Side-chain swaps in a nanobody against an anti-sigma factor antagonist

The target was an anti-sigma factor antagonist from Chloroflexota: MNITVAEHVQRTVTIAIKDRFDVVTAPQLKAEVERLLDEGVVDFVIDLAATPFMDSAGMAVLVTLLRRCRMKGGNVKLVWPQAEPVQRTLTLTRFDQVFEILGR

The starting nanobody, numbered sequentially along its chain, was: QVQLVESGGGLVQPGGSLRLSCVASGFSNLPPIFGEYGWFRQAPGKEREGLSRIPPDYDDETSYSDSVKGRFTISRDNAKNTVYLQMNSLKPEDTAVYYCARLELRRKGRYEYDYWGQGTQVTVSS

The predicted pose of the binder on its target:
Amino acid sequence: MNITVAEHVQRTVTIAIKDRFDVVTAPQLKAEVERLLDEGVVDFVIDLAATPFMDSAGMAVLVTLLRRCRMKGGNVKLVWPQAEPVQRTLTLTRFDQVFEILGR
Amino acid sequence: QVQLVESGGGLVQPGGSLRLSCVASGFSNLPPIFGEYGWFRQAPGKEREGLSRIPPDYDDETSYSDSVKGRFTISRDNAKNTVYLQMNSLKPEDTAVYYCARLELRRKGRYEYDYWGQGTQVTVSS
């Protein structure tokens, strides 16, 4: 029998955001995801289930992360938020059409 | 659909400057935050070359090819649906047709520019 076996390891990182995700807090997430991208992580799950609020700064971090992952053949998935204001923001801005949504 | 129209090309002497404009029109199903623009050029007999990219959050994420870095600046005016390429210190090797392009992020598919303008000629010659 003539076969070749190769193992491929793929990291997926889950980040849960349990605080406001806004102009004050977004830089911390941006720095963390940049570090992980530099390490070669291209697949992320961003868990918004417990996120009480999100504004345009938070949204920009998510879009930038998605763009960077897609450039490298990876993806970003969002766990659906429980907070109604965040749900509304994602729907009105079409994030639920652009990102793959989990737990909806 | 989005349509892109470039303007501002022309004949310029070496060392000169030009500002290209790319006006976007039409409709997208996605908000502008998911749109990225790029400038490209193609000289006769050469492959198309990517020059610069400007994503929606462009202050942090603009990029330039080594061939134009320091001489060209990309910017956008969302109120006018216009993207600019400021070209300084022009050289004969910058002679090409310049294209504007737009990419919209999607859940799936390749990371490829979806919409292209018809191009504007830039000629750098004495």
């Amino acid at each position: 029998m003539n076969i070749t076996v190769a193992e491929h390891v793929q990291r997926t990182v889950t980040i849960a955001i349990k605080d406001r995700f806004d102009v004050v807090t977004a830089p911390q997430l941006k720095a963390e995801v940049e570090r992980l991208l530099d390490e070669g992580v291209v697949d992320f799950v961003i868990d918004l289930a417990a996120t009480p609020f999100m504004d345009s700064a938070g949204m920009a971090v998510l879009v930038t992360l998605l763009r960077r992952c897609r450039m490298k053949g990876g993806n970003v998935k969002l766990v659906w938020p429980q907070a109604e204001p965040v749900q509304r923001t994602l729907t009105l801005t079409r994030f639920d059409q652009v990102f793959e949504i989990l737990g909806r | 659909q989005v349509q892109l129209v470039e303007s501002g090309g022309g004949l310029v002497q070496p060392g000169g400057s030009l500002r290209l404009s790319c006006v976007a029109s039409g409709f997208s199903n996605l908000p502008p935050i998911f749109g990225e623009y790029g400038w490209f050029r193609q000289a006769p007999g050469k492959e198309r070359e990517g020059l610069s990219r400007i994503p929606p959050d462009y202050d942090d994420e603009t990029s330039y090819s080594d061939s134009v870095k320091g001489r060209f600046t990309i910017s956008r005016d969302n109120a006018k649906n216009t993207v600019y390429l400021q070209m300084n210190s022009l050289k004969p090797e910058d002679t090409a047709v310049y294209y504007c392009a737009r990419l919209e992020l999607r859940r799936k598919g390749r990371y490829e520019y979806d919409y292209w303008g018809q191009g504007t000629q830039v000629t750098v010659s004495s």

All the structures and binding outcomes here were computed, and none was measured.

First came F34L in the binder's CDR1, a design predicted to bind less tightly than its parent, meaning the best design so far. F34 had rested against the target's F95 and V98, whereas the leucine version could not be placed reliably. Leucine may have been too short to cover that hydrophobic patch.

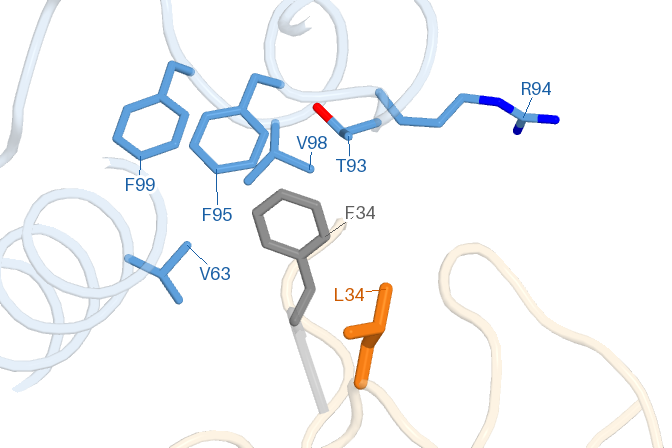
F34L is laid onto the parent's pose near target F95 and V98, with the old side chain gray, the new one orange and target residues blue. Dashes in these pictures mark polar contacts in a single prediction; only those that persist from model to model count as bonds in the text.

The swaps E36D+K108G+R110G seemed, in the prediction, highly favorable to binding. In CDR1, D36 kept the salt bridge to target R67 and also packed against it. In CDR3, K108 had only grazed target R70, and R110 had lacked a steady partner. Shedding two positive charges near an arginine-rich surface may have helped, although no single swap could be credited. This design became the parent.

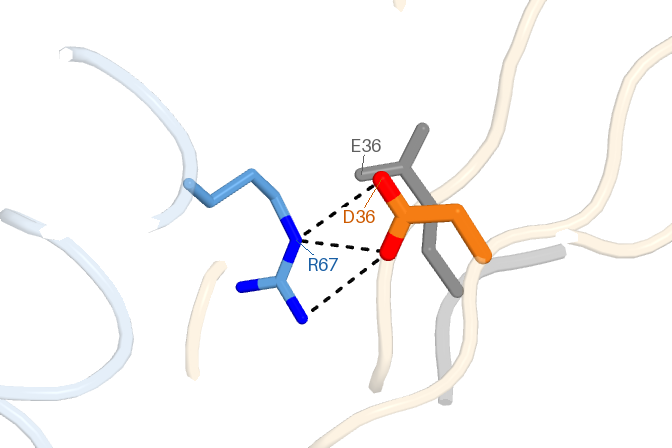
E36D is shown beside target R67.

Between that parent and P31I+E61W+Y111I, the better predicted binder was the parent, by far. Its P31 had leaned on target R94, E61 in CDR2 had brushed target R68, and Y111 in CDR3 had lain against target R70 and M71. With all three loops altered, no dependable pose emerged, and the blame could not be divided.

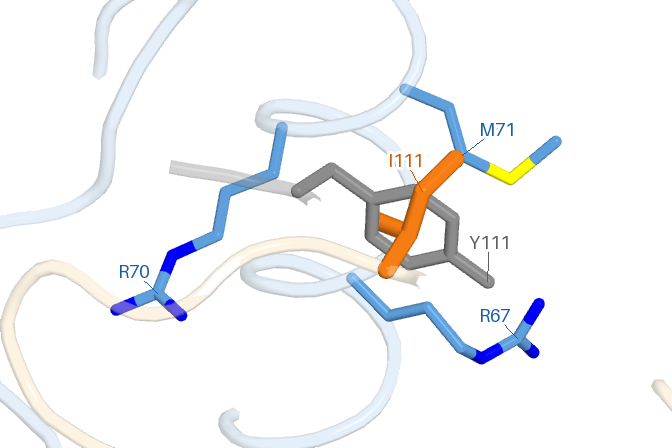
Y111I is shown with target R67, R70 and M71.

The I33L design was expected to bind much less tightly than the parent. The backbone of I33, in CDR1, had hydrogen-bonded to target R67, while L33 only skimmed target V63 and R67. Moving the side chain's branch point perhaps shifted the backbone in this version of the loop.

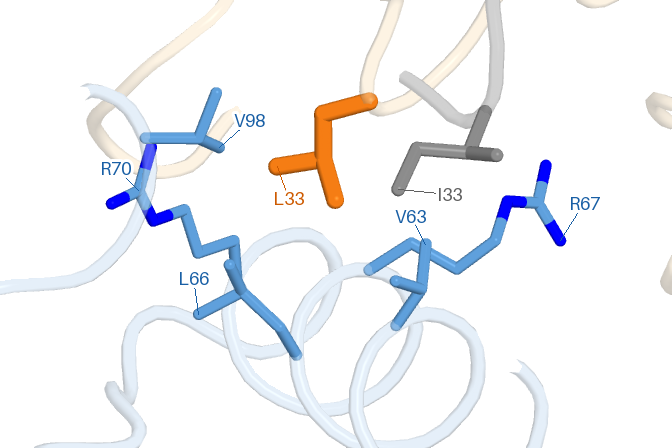
I33L is shown near target V63 and R67, with the parent laid onto the new pose.

Placed in the parent, Y111G appeared very unfavorable to predicted binding. Glycine removed the ring that had met target R70 and M71, and the binder's placement became uncertain. A flat aromatic ring suits the long side chains of arginine and methionine, so lost packing was a likely cause.

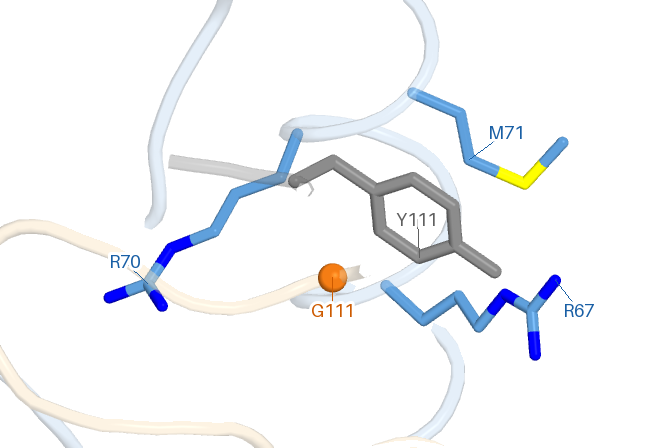
Y111G is shown facing target R67, R70 and M71.

Of the parent and P31D+I33D, the prediction strongly preferred the parent. P31 had touched target R94 and the I33 backbone had bonded to target R67, but the new design found no convincing fit. Acids might seem suited to those arginines, yet this stretch also lay near the target's hydrophobic V63 and F95, where burying charge was probably costly.

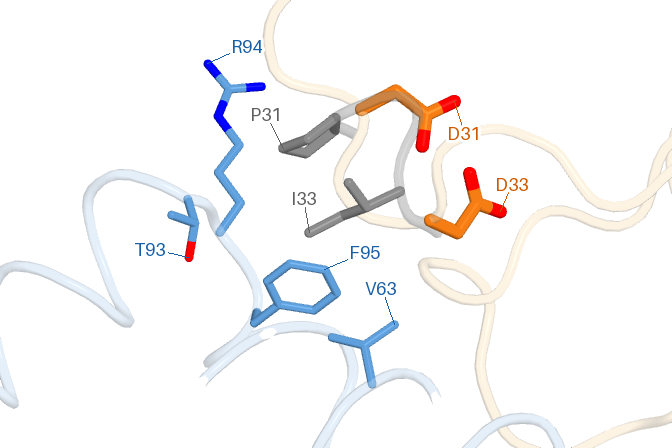
P31D+I33D is shown with target V63, T93, R94 and F95.

The D36E+P56W design was predicted to bind more tightly than the parent. E36 kept the salt bridge to target R67, while W56 in CDR2 made no lasting contact, although proline had touched that arginine. Target R67 gained a backbone hydrogen bond with binder G35 and a salt bridge with binder D57, and lost its bond to binder I33. The benefit may have come from this rearrangement, and both swaps were carried forward.

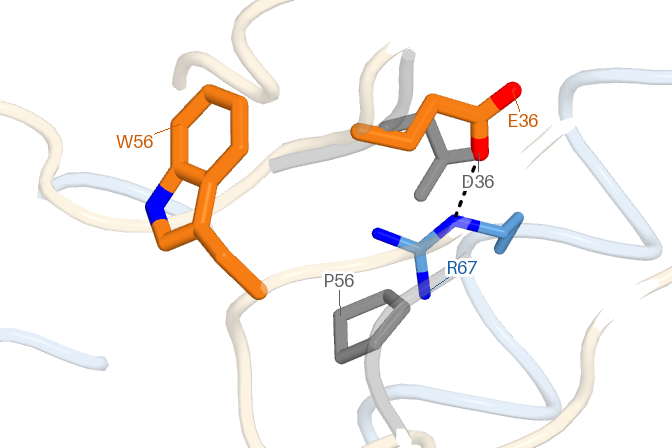
D36E+P56W is shown around target R67.

In this new parent, P32V+D59M+R106E looked very damaging to modelled binding. Binder P32 had no regular partner, but D59 in CDR2 had hydrogen-bonded to target T64 and paired with target R67, and the backbone of R106 in CDR3 had bonded to target R70. No reliable pose remained. Losing the acid at 59 or reversing the charge at 106 could have contributed, as could losing the proline's stiffness.

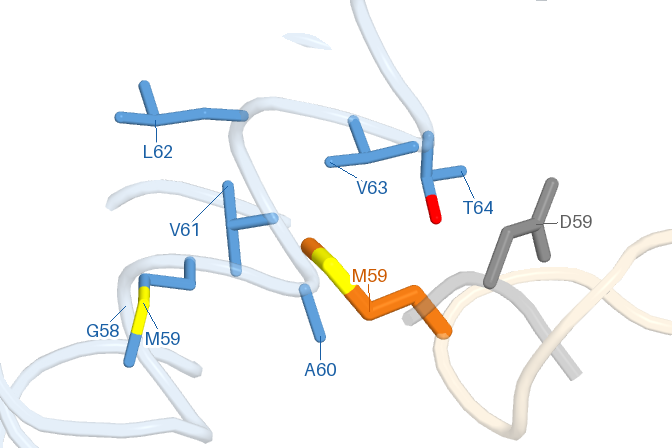
D59M is laid onto the parent's pose near target A60, V63 and T64.

Set against R106N, the parent was by far the better predicted binder. Instead of bonding to target R70, N106 reached the backbone of target T93 and lay against target F95, while binder R53 left target M71. Such different partners suggested that the binder had shifted, and that arginine had helped position it despite bonding through its backbone.

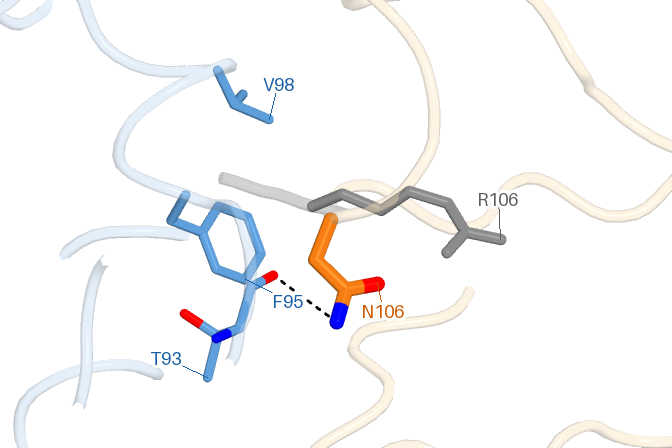
R106N is shown with target T93, F95 and V98, with the parent laid onto the new pose.

The E36D+D57N+G109P design was computed to bind far more weakly than the parent. Binder D36 still paired with target R67, but neutral N57 gave up both its salt bridge there and its contact with target V63. In CDR3, P109 lost the backbone hydrogen bond that glycine had made to target R70, possibly because proline restricts the loop's shape. Any of the three could have mattered.

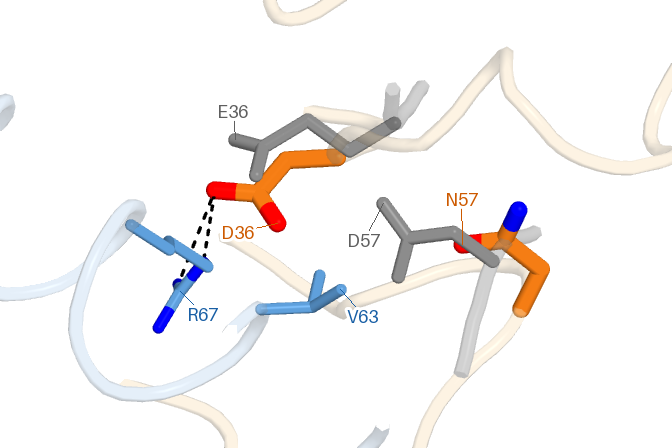
E36D+D57N is shown with target V63 and R67.

On its own, E36D seemed strongly unfavorable to predicted binding. The salt bridge to target R67 survived, but binder D57 left target V63, and binder Y58 left target S56 and F95. Aspartate had belonged to an improved design earlier, so the preferred length of this acid probably depended on its neighbors, which now included binder W56.

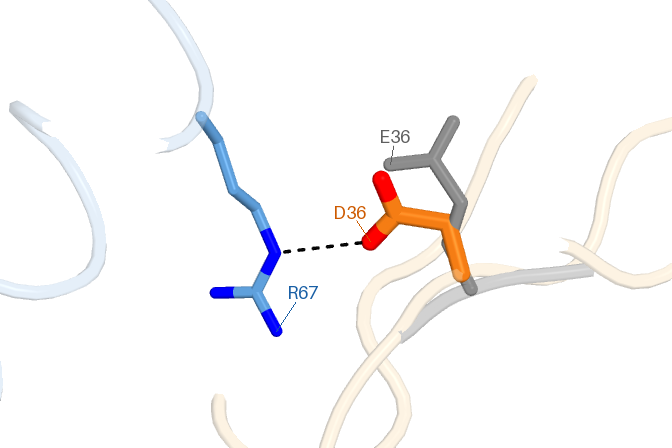
E36D is shown next to target R67.

Of the parent and R107K+Y111W, the parent was much the better binder in the prediction. Like arginine before it, K107 in CDR3 hydrogen-bonded to the backbone of target D96, Q97 and V98 and lay against target F99 and E100, though it traded packing against target V98 for Q97. Binder W111 still met target R70 and M71 and added R67. These modest changes in contact did not explain so large a loss.

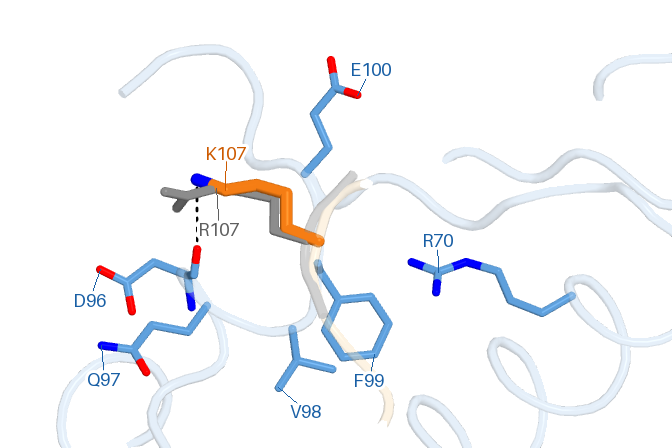
R107K is shown with target R70 and the stretch from D96 to E100.

The G35V design was predicted to bind far less tightly than the parent. This CDR1 position lost its backbone hydrogen bond to target R67, and binder P55 also left that arginine as binder R53 and D60 gained contacts with it. A branched side chain may not have fitted the loop as it was then arranged.

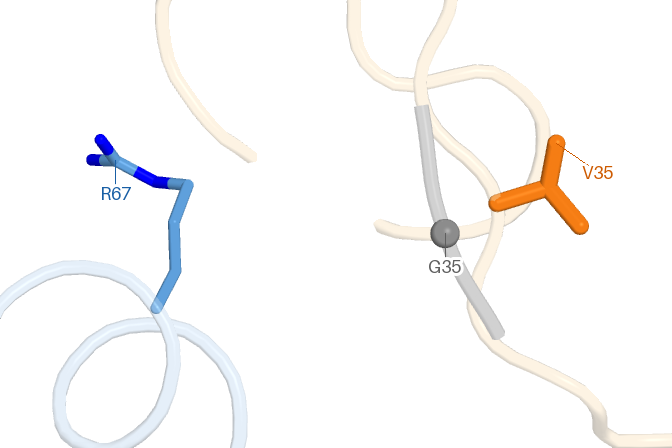
G35V is shown beside target R67.

Placed in the parent, I33L+G35V+E36D seemed to make little difference to predicted binding, and the parent was kept. Binder V35 hardly reached target R67, but L33 now made a backbone hydrogen bond to it and rested on target V63, while D36 held the salt bridge. Each swap had been very costly alone, I33L in an earlier parent, so these neighbors may have compensated for one another.

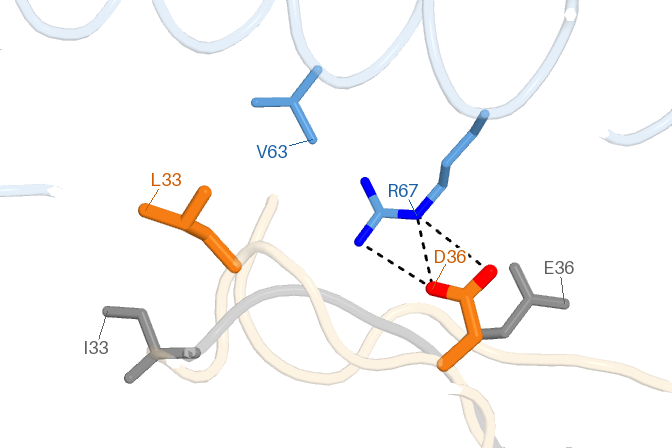
I33L+E36D is shown with target V63 and R67, with the parent laid onto the new pose.

Between the parent and F34M, neither stood out as the better predicted binder, so the parent stayed. M34 covered target V63, F95 and V98, just as phenylalanine had. An aromatic ring was apparently not essential here. Long, flexible methionine may have reached where leucine could not, although leucine had been tried in a different parent.

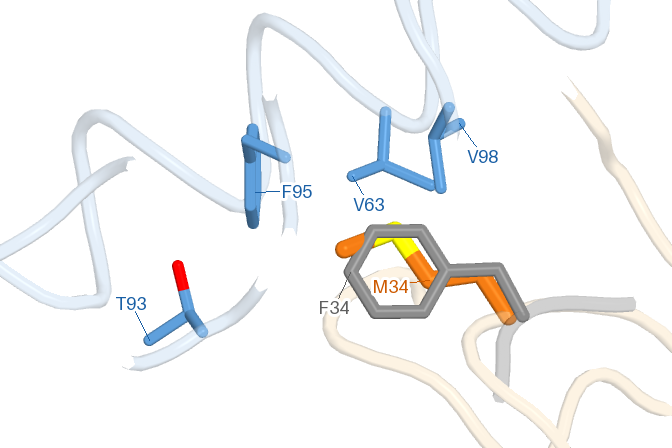
F34M is shown with target V63, T93, F95 and V98.

The E36F+R53W+R106Q design was expected to bind much more weakly than the parent. Binder E36 had paired with target R67, R53 in CDR2 had touched target M71 while sitting near the like charge of R67, and the R106 backbone had bonded to target R70. The new design could not be positioned with confidence. Any relief from repulsion was perhaps outweighed by the lost salt bridge, the two bulky rings or the change at 106.

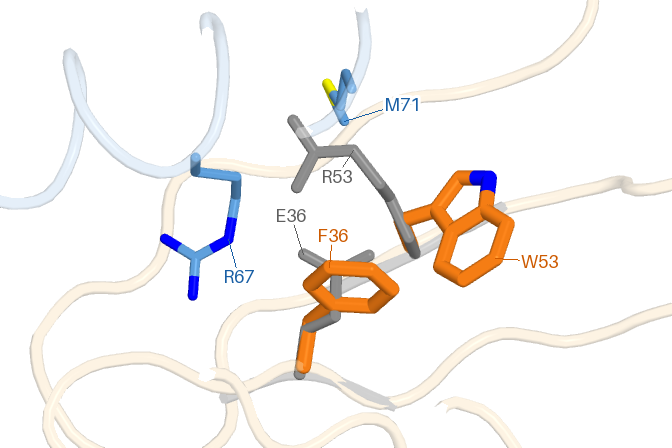
E36F+R53W is laid onto the parent's pose near target R67 and M71.

In the parent, D57S appeared favorable to predicted binding, and it was carried forward. The small serine only brushed target A60 and T64, giving up the aspartate's salt bridge to target R67 and its contact with target V63. Binder Y58 also left target M59, V63 and F95. In exchange, binder L30, P31 and I33 settled against target V98, T93 and V63, respectively. A closer fit of CDR1 may have been worth more than the contacts CDR2 lost.

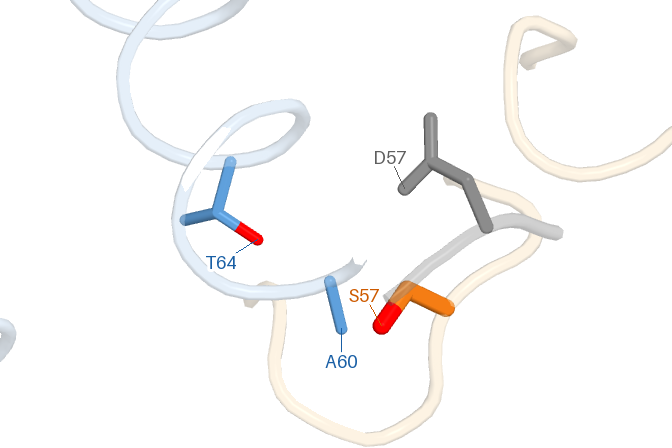
D57S is shown near target A60 and T64, with the parent laid onto the new pose.

That design was the best overall, and it was predicted to bind far better than the start, with a confidently modelled interface. It carried P56W+D57S+K108G+R110G, with position 36 back at its original glutamate.

Its sequence was: QVQLVESGGGLVQPGGSLRLSCVASGFSNLPPIFGEYGWFRQAPGKEREGLSRIPWSYDDETSYSDSVKGRFTISRDNAKNTVYLQMNSLKPEDTAVYYCARLELRRGGGYEYDYWGQGTQVTVSS

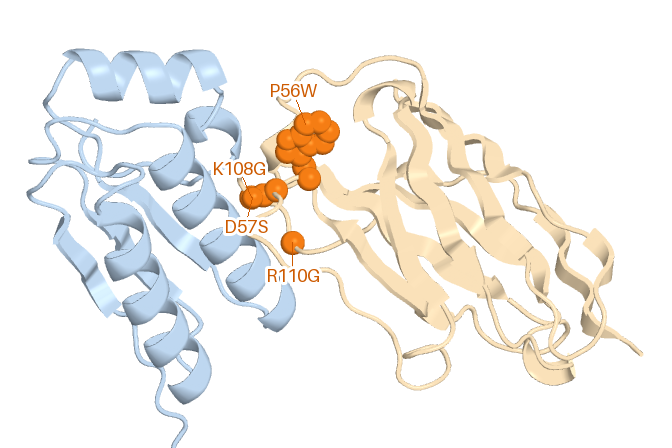
The whole final complex is shown with the target pale blue, the binder pale orange and the swaps P56W+D57S+K108G+R110G as orange spheres.

So what did this target want from a binder? The predictions favored hydrophobic cover from CDR1 over target V63, F95 and V98. That meant phenylalanine or methionine at binder position 34, supported by I33, with L30 and P31 also resting on target R94. Next to that patch they favored well-placed acids, with binder E36 and D60 pairing with target R67, and binder D60 and E61 with target R68. Not every salt bridge was worth keeping, since serine outranked aspartate at 57.

In CDR3, the predictions favored keeping R106 and G109, whose backbones bonded to target R70, along with R107 beside target Q97 to E100 and the ring of Y111 against target R70 and M71. The best design also had glycines instead of positive charges at 108 and 110, and tryptophan at 56, though none of these was tried alone.

The predictions argued against acids at 31 and 33 together, replacing the arginine at 106, and stripping the ring from 111. They also argued against treating conservative swaps at binder positions 33 to 36 as safe, because what suited one position in that loop appeared to depend on its neighbors.